The target is the YhcG N-terminal domain-containing protein from Bacteroides.

Target sequence: METVQYDYKQILQRIVAEIKSSRIQVARKITSATMELYWNIGKELSAQHLSKGYGAQVVEMLASDLQKEFPGTTGFSSRNLWEMKRFYERYCGESQKLQQSVAVLPWGHNLLLMSKCKNPEEIYFYATRSTELGWTRDVLLNYIKADAFSTREEQPKLHNFKETLPECLQEQAEEMLKSRYNLEFLGITKPILELELERRLVDKIKTFLLELLCKPLHNISYANKFIMQSDLN

Starting nanobody, numbered sequentially like the target: QVQLVESGGGLVQPGGSLRLSCAASGSLEDMYEVGWYRQAPGEQRESVASMRGNGDTEYADSVKGRFTISRDNAKNTVALQMNSLKPEDTAVYYCHASPLEGPDLYDYWGQGTQVTVSS

In silico complex, binder last:
């Protein structure tokens, strides 16, 4: 007789995997929202036809005024505003596939790609590998320095990373959730971080999560598809 | 710590040319961006030309077509070729580099070299 005797370890493993999957999905949504903000700022700066030289004073004034409007933020420096303009201009004419691949990357990853890579295929390779393999910024930089793109056909296939992938995805999620740019998007600034980081971070993340995860537990179905792909045996 | 040392400044007549060079103690290829700024008396320092690690360049509108930035990775130098010089180009020129670690981190600056365009 098959009484309801569930393998507790299997149930625990499924629940842990669900929690981990939800954490990376939330981290990616915050990151994508931050990248959308930077894209829109860059689009506005591009539409104003700002350039180095004469436009430099305008961007400096804008950075100063943004600091007054949003005290304690550091992501709206003149230098970073120019980088947002470059971000928009670099990718606005590229394929939707490439645009989507960089739109889910943290700002630090995108800065690396804009500085070190030129070829759209190379950027797509590094962007997708960063997302799929859970690369932090430093890991991405190491692969760029090693010119992993040129030897991409000789590299281990994705299934060869199966044992380490969950830990890598957790590390990437932590990097995203602690990103200065993502925290500032959520309204968490340096003075808050010094005094009330965990309280304010938890409260702001709860509010953001409730709005993003107000969708029913159908997002569990998406997470189960991701988990099942990780368990392909 | 990266040290930047400029050379090649001097006095030149309008319409003339100069080539500035910047030698670095650290790898310029590993920088996020390298380039040149200038500061005229009583003015704010402004970007003149820059080059990213991938070789992409940007120029101030006032120097486009007259100035060319280049990098020599073997010599670990960045240069600014300045042609068709005008009195308005008179300034102290600074070599600049920013590290890959992220935006708003420490920048490296040279001590500057004077360029004077006068008849």

All structures and outcomes here are computed, not measured.

## Mutant 1: position 54

The edit is asparagine 54 to arginine, in the binder's CDR2. Asn54 lies along target Ser115 to Lys118, hydrogen bonding to the backbone of Met114, Ser115 and Cys117. Introduced into the starting baseline, the edit produces a large predicted loss in binding and is dropped. The mutant cannot be placed reliably; arginine is probably too long for this close backbone fit.

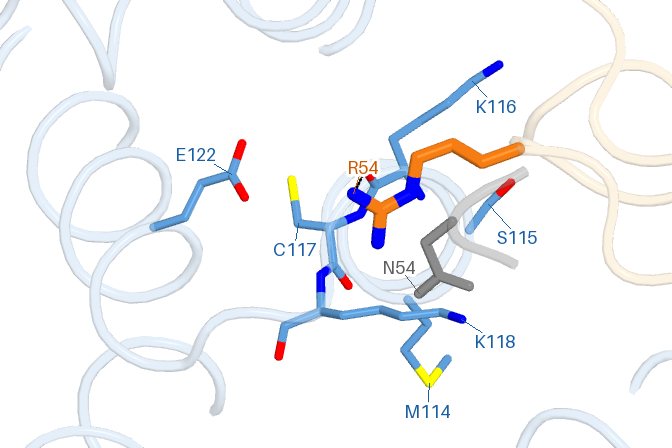
Asparagine 54 (old, gray) to arginine (new, orange), beside target Met114 to Lys118 (blue). Each close-up shows one of several predicted models, with close polar atoms joined by dashes; the text counts only contacts that most of the models share.

## Mutant 2: position 100

In CDR3, leucine 100 to glycine removes a side chain resting against target Leu112, Lys116 and Leu141. Predicted binding deteriorates sharply, so the baseline stands. Gly100 only grazes target Arg79, and although binder Glu101 gains contacts, the lost hydrophobic cover likely matters more.

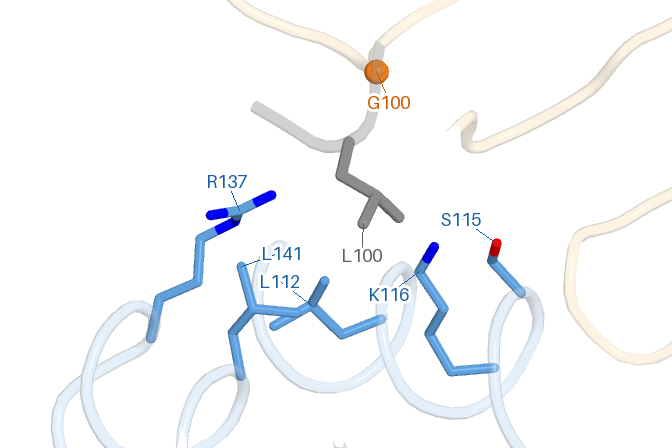
Leucine 100 to glycine, with target Leu112, Lys116 and Leu141.

## Mutant 3: position 104

Aspartate 104 to asparagine neutralizes a CDR3 residue that hydrogen bonds to target Ser77 and pairs with Arg180. Against the baseline, it likely loses on binding and is not kept. Asn104 holds no lasting contact, suggesting that the charge helps position the loop.

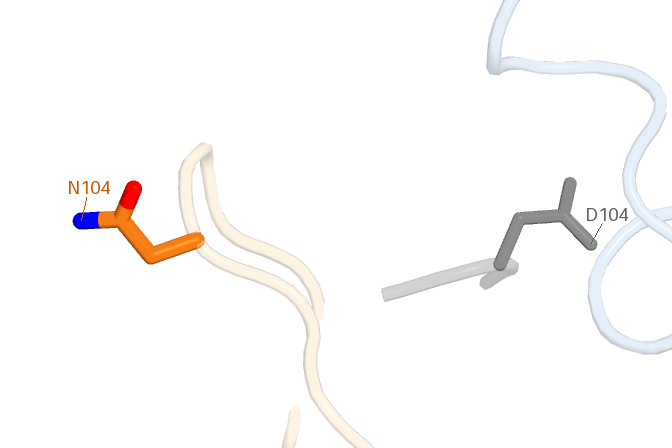
Aspartate 104 to asparagine, with the old binder laid onto the new pose and no target residue near enough to draw.

## Mutant 4: positions 55 and 58

CDR2 takes glycine 55 to asparagine and glutamate 58 to lysine. Gly55 has no stable contact, while Glu58 forms salt bridges with target Lys52 and Arg86. There is reason to expect much weaker binding, and both edits are dropped. No dependable pose emerges. Charge repulsion at Lys58 is plausible, but neither edit is tested alone.

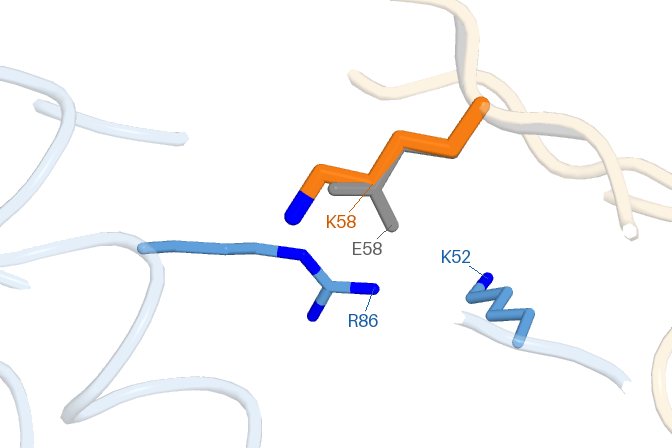
Glutamate 58 to lysine, laid onto the earlier pose beside target Lys52 and Arg86.

## Mutant 5: position 32

The CDR1 edit is tyrosine 32 to leucine. Tyr32 hydrogen bonds to target Glu83 and touches Leu111 and Ser115. The edit produces a predicted gain in binding and enters the baseline. Leu32 leaves Glu83 and sits against target Leu111, Leu112 and Ser115, where a compact aliphatic side chain seems to fit the helix better.

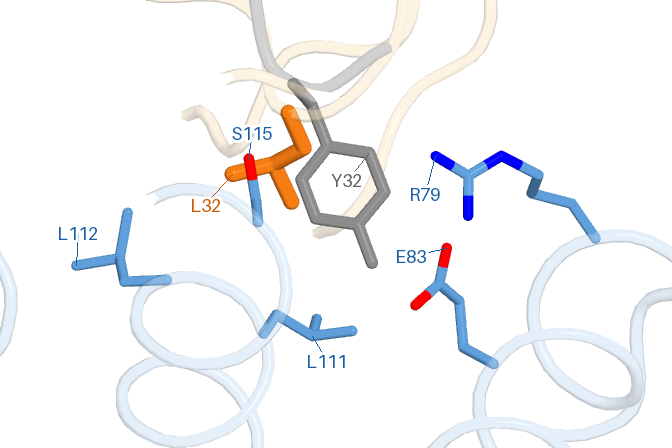
Tyrosine 32 to leucine, with target Glu83, Leu111, Leu112 and Ser115.

## Mutant 6: positions 99 and 103

CDR3 takes proline 99 to threonine and proline 103 to methionine. Pro99 has no regular target partner, and Pro103 only brushes target Tyr181. Modelled binding improves, and both edits carry forward.

Thr99 still lacks a partner, and Met103 just reaches target Arg137. Elsewhere, binder Tyr37 and His96 gain hydrogen bonds to target Arg79, and binder Asp104 loses its salt bridge. Removing the prolines may let the loop resettle, though neither edit can be credited separately.

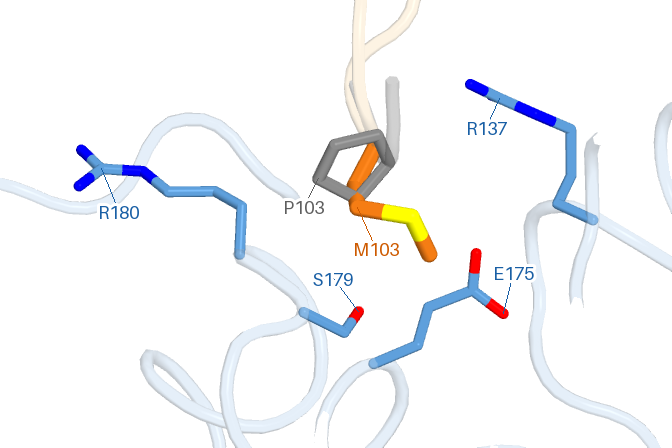
Proline 103 to methionine, with target Arg137, Ser179 and Arg180.

## Mutant 7: position 96

Histidine 96 to phenylalanine alters a CDR3 residue hydrogen bonded to target Arg79. It likely ties on binding with the baseline, which keeps histidine. Phe96 leans on Arg79 while binder Ser98 gains a hydrogen bond to it, perhaps offsetting the lost one.

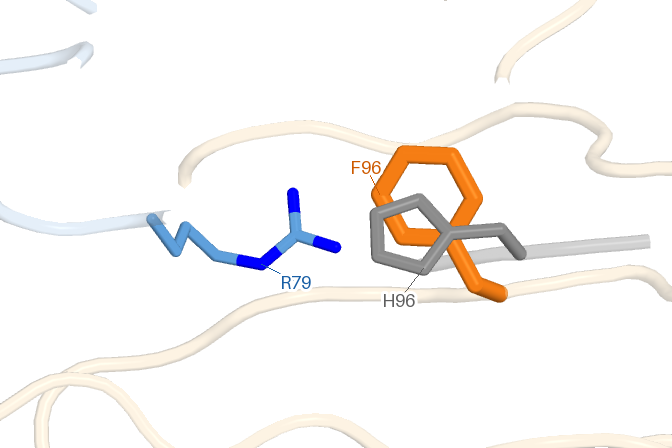
Histidine 96 to phenylalanine, beside target Arg79.

## Mutant 8: position 104

Aspartate 104 to leucine replaces a CDR3 residue with no persistent contact in this baseline. Binding is expected to be weaker, so aspartate stays. Leu104 gains contact with target Arg180, which does not explain the loss. As with asparagine, the missing negative charge may matter.

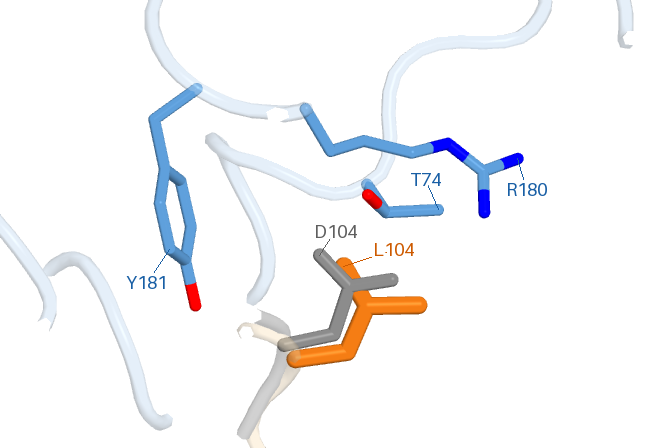
Aspartate 104 to leucine, with target Thr74, Arg180 and Tyr181.

## Mutant 9: positions 32 and 54

Leucine 32 to lysine comes with asparagine 54 to glutamine. Leu32 meets target Leu111, Leu112 and Ser115, and Asn54 follows target Ser115 to Lys118. Together they produce a large predicted loss in binding and are discarded. The pose is unresolved; a charge on the hydrophobic patch, an overlong amide, or both could be responsible.

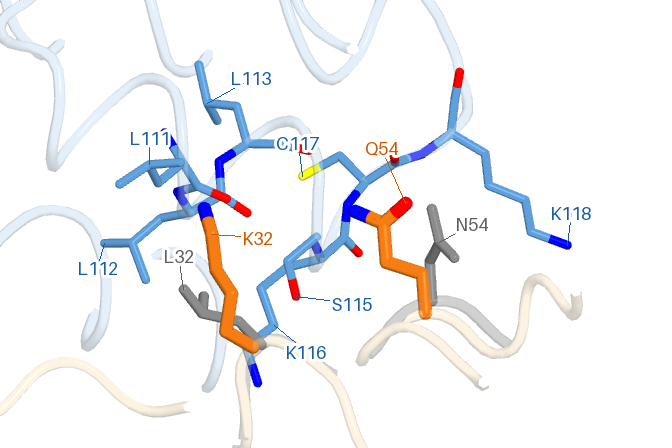
Leucine 32 to lysine and asparagine 54 to glutamine, laid onto the earlier pose near target Leu111, Leu112 and Ser115 to Lys118.

## Mutant 10: positions 32 and 54

At the same two contact sites, the edits are leucine 32 to phenylalanine and asparagine 54 to aspartate. Computed binding deteriorates greatly, leaving the baseline unchanged. Phe32 trades target Leu112 for Glu83, and Asp54 loses the hydrogen bond to target Cys117, possibly because it lacks asparagine's donor group. Either edit could contribute.

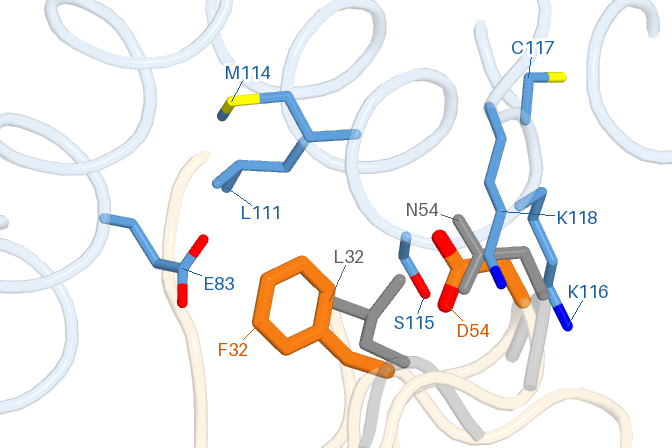
Leucine 32 to phenylalanine and asparagine 54 to aspartate, with target Glu83, Leu111 and Met114 to Lys118.

## Mutant 11: positions 32 and 52

Leucine 32 to tryptophan, on the target's leucine patch, accompanies arginine 52 to valine. In CDR2, Arg52 pairs with target Glu83 and lies against Arg86 and Ser115. Against the baseline, the pair likely loses heavily on binding and is dropped. Trp32 hydrogen bonds to Glu83 but misses Leu112, while Val52 hardly reaches the target. Both the added bulk and the lost salt bridge may be costly.

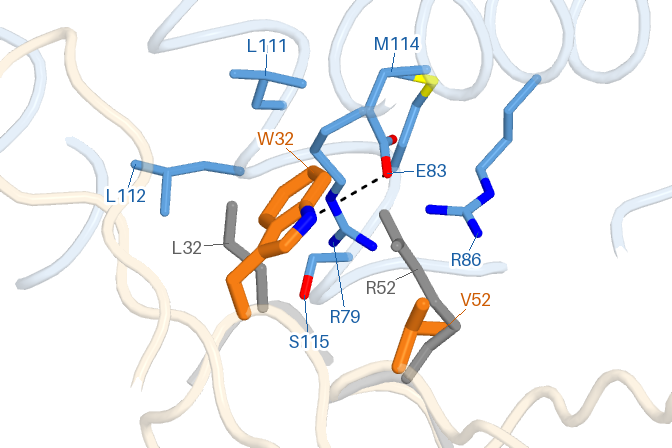
Leucine 32 to tryptophan and arginine 52 to valine, with target Glu83, Arg86, Leu111 and Ser115.

## Mutant 12: position 100

Leucine 100 to isoleucine reshapes a CDR3 side chain now touching target Gly108, Leu111, Leu112 and Arg137. There is reason to expect stronger binding, and this mutant becomes the baseline. Ile100 keeps the same partners, while binder Met103 gains target Trp107 and binder Asp104 gains target Asn80. Branching nearer the backbone may steady the loop.

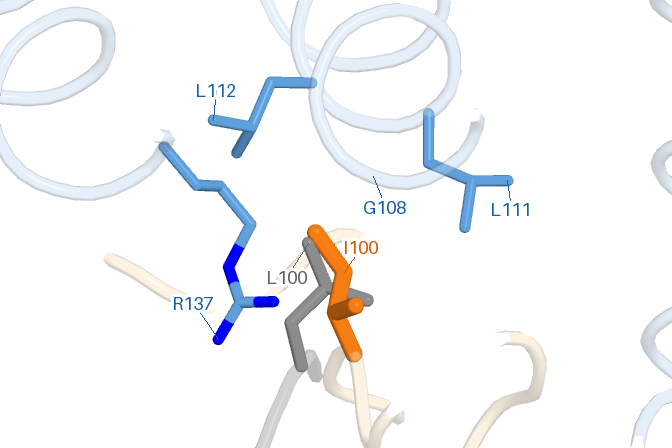
Leucine 100 to isoleucine, with target Gly108, Leu111, Leu112 and Arg137.

## Mutant 13: position 32

Leucine 32 to phenylalanine now comes alone, at the contact with target Leu111, Leu112 and Ser115. It produces a predicted loss in binding, so leucine stays. The ring again exchanges Leu112 for target Glu83, apparently a poorer fit. The larger loss in mutant 10, on an earlier baseline, hints that Asp54 also hurts.

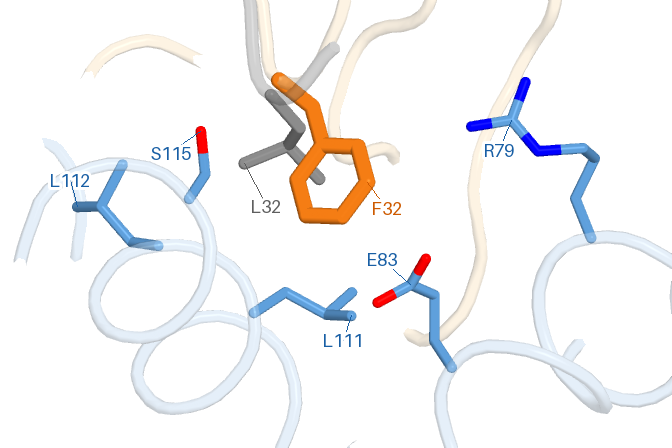
Leucine 32 to phenylalanine, with target Glu83, Leu111, Leu112 and Ser115.

## Mutant 14: position 32

Leucine 32 to tryptophan is tried alone on the same patch. Predicted binding deteriorates severely, and the baseline holds. Trp32 hydrogen bonds to the backbone of target Leu111 but loses Leu112, and binder Tyr37 loses its bond to target Arg79. The large ring probably shifts the surrounding interface.

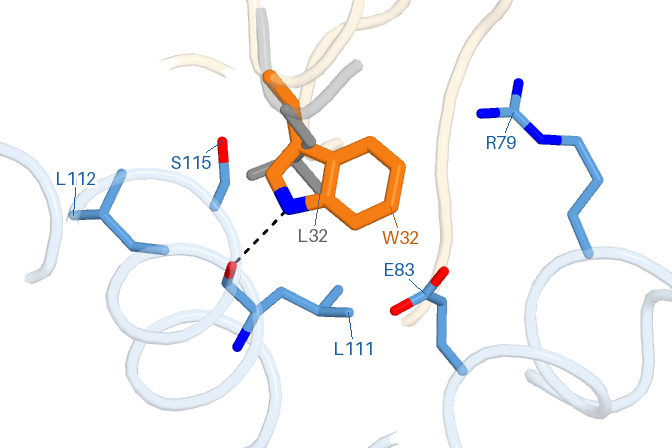
Leucine 32 to tryptophan, with target Arg79, Glu83, Leu111, Leu112 and Ser115.

## The design and its target

The best design is mutant 12, predicted to bind far better than the start. It carries tyrosine 32 to leucine, proline 99 to threonine, leucine 100 to isoleucine and proline 103 to methionine.

Final sequence: QVQLVESGGGLVQPGGSLRLSCAASGSLEDMLEVGWYRQAPGEQRESVASMRGNGDTEYADSVKGRFTISRDNAKNTVALQMNSLKPEDTAVYYCHASTIEGMDLYDYWGQGTQVTVSS

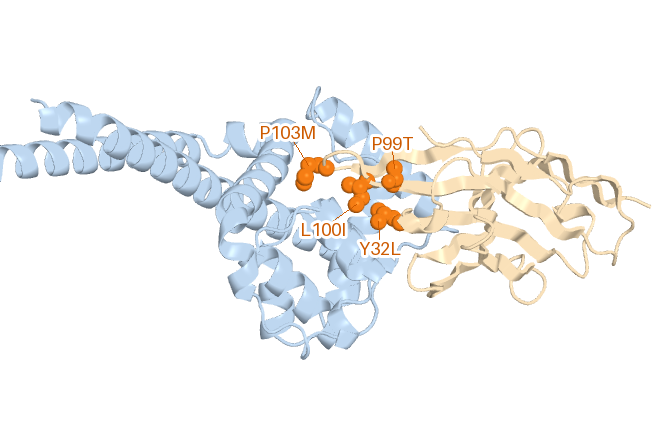
The final complex, with the target pale blue, the binder pale orange and side chains that differ from the start as orange spheres.

The predictions favor branched aliphatic side chains over target Leu111 and Leu112, with leucine at binder position 32 and isoleucine at 100. They also favor a short amide at 54 against the target backbone, aspartate at 104 near target Gly75 to Ser77, and threonine 99 with methionine 103 in place of the prolines.

Complementary charges surround this core in the model, though none is tested alone. Binder Arg52 meets target Glu83, binder Glu33 and Asp107 meet target Arg79, and binder Asp30 and Asp56 meet target Lys145 and Lys118, respectively. Position 96 accepts histidine or phenylalanine.

The predictions disfavor aromatic rings at 32, glycine at 100, arginine at 54, and asparagine or leucine at 104. Paired edits also caution against lysine at 32 or 58, asparagine at 55, valine at 52, and glutamine or aspartate at 54.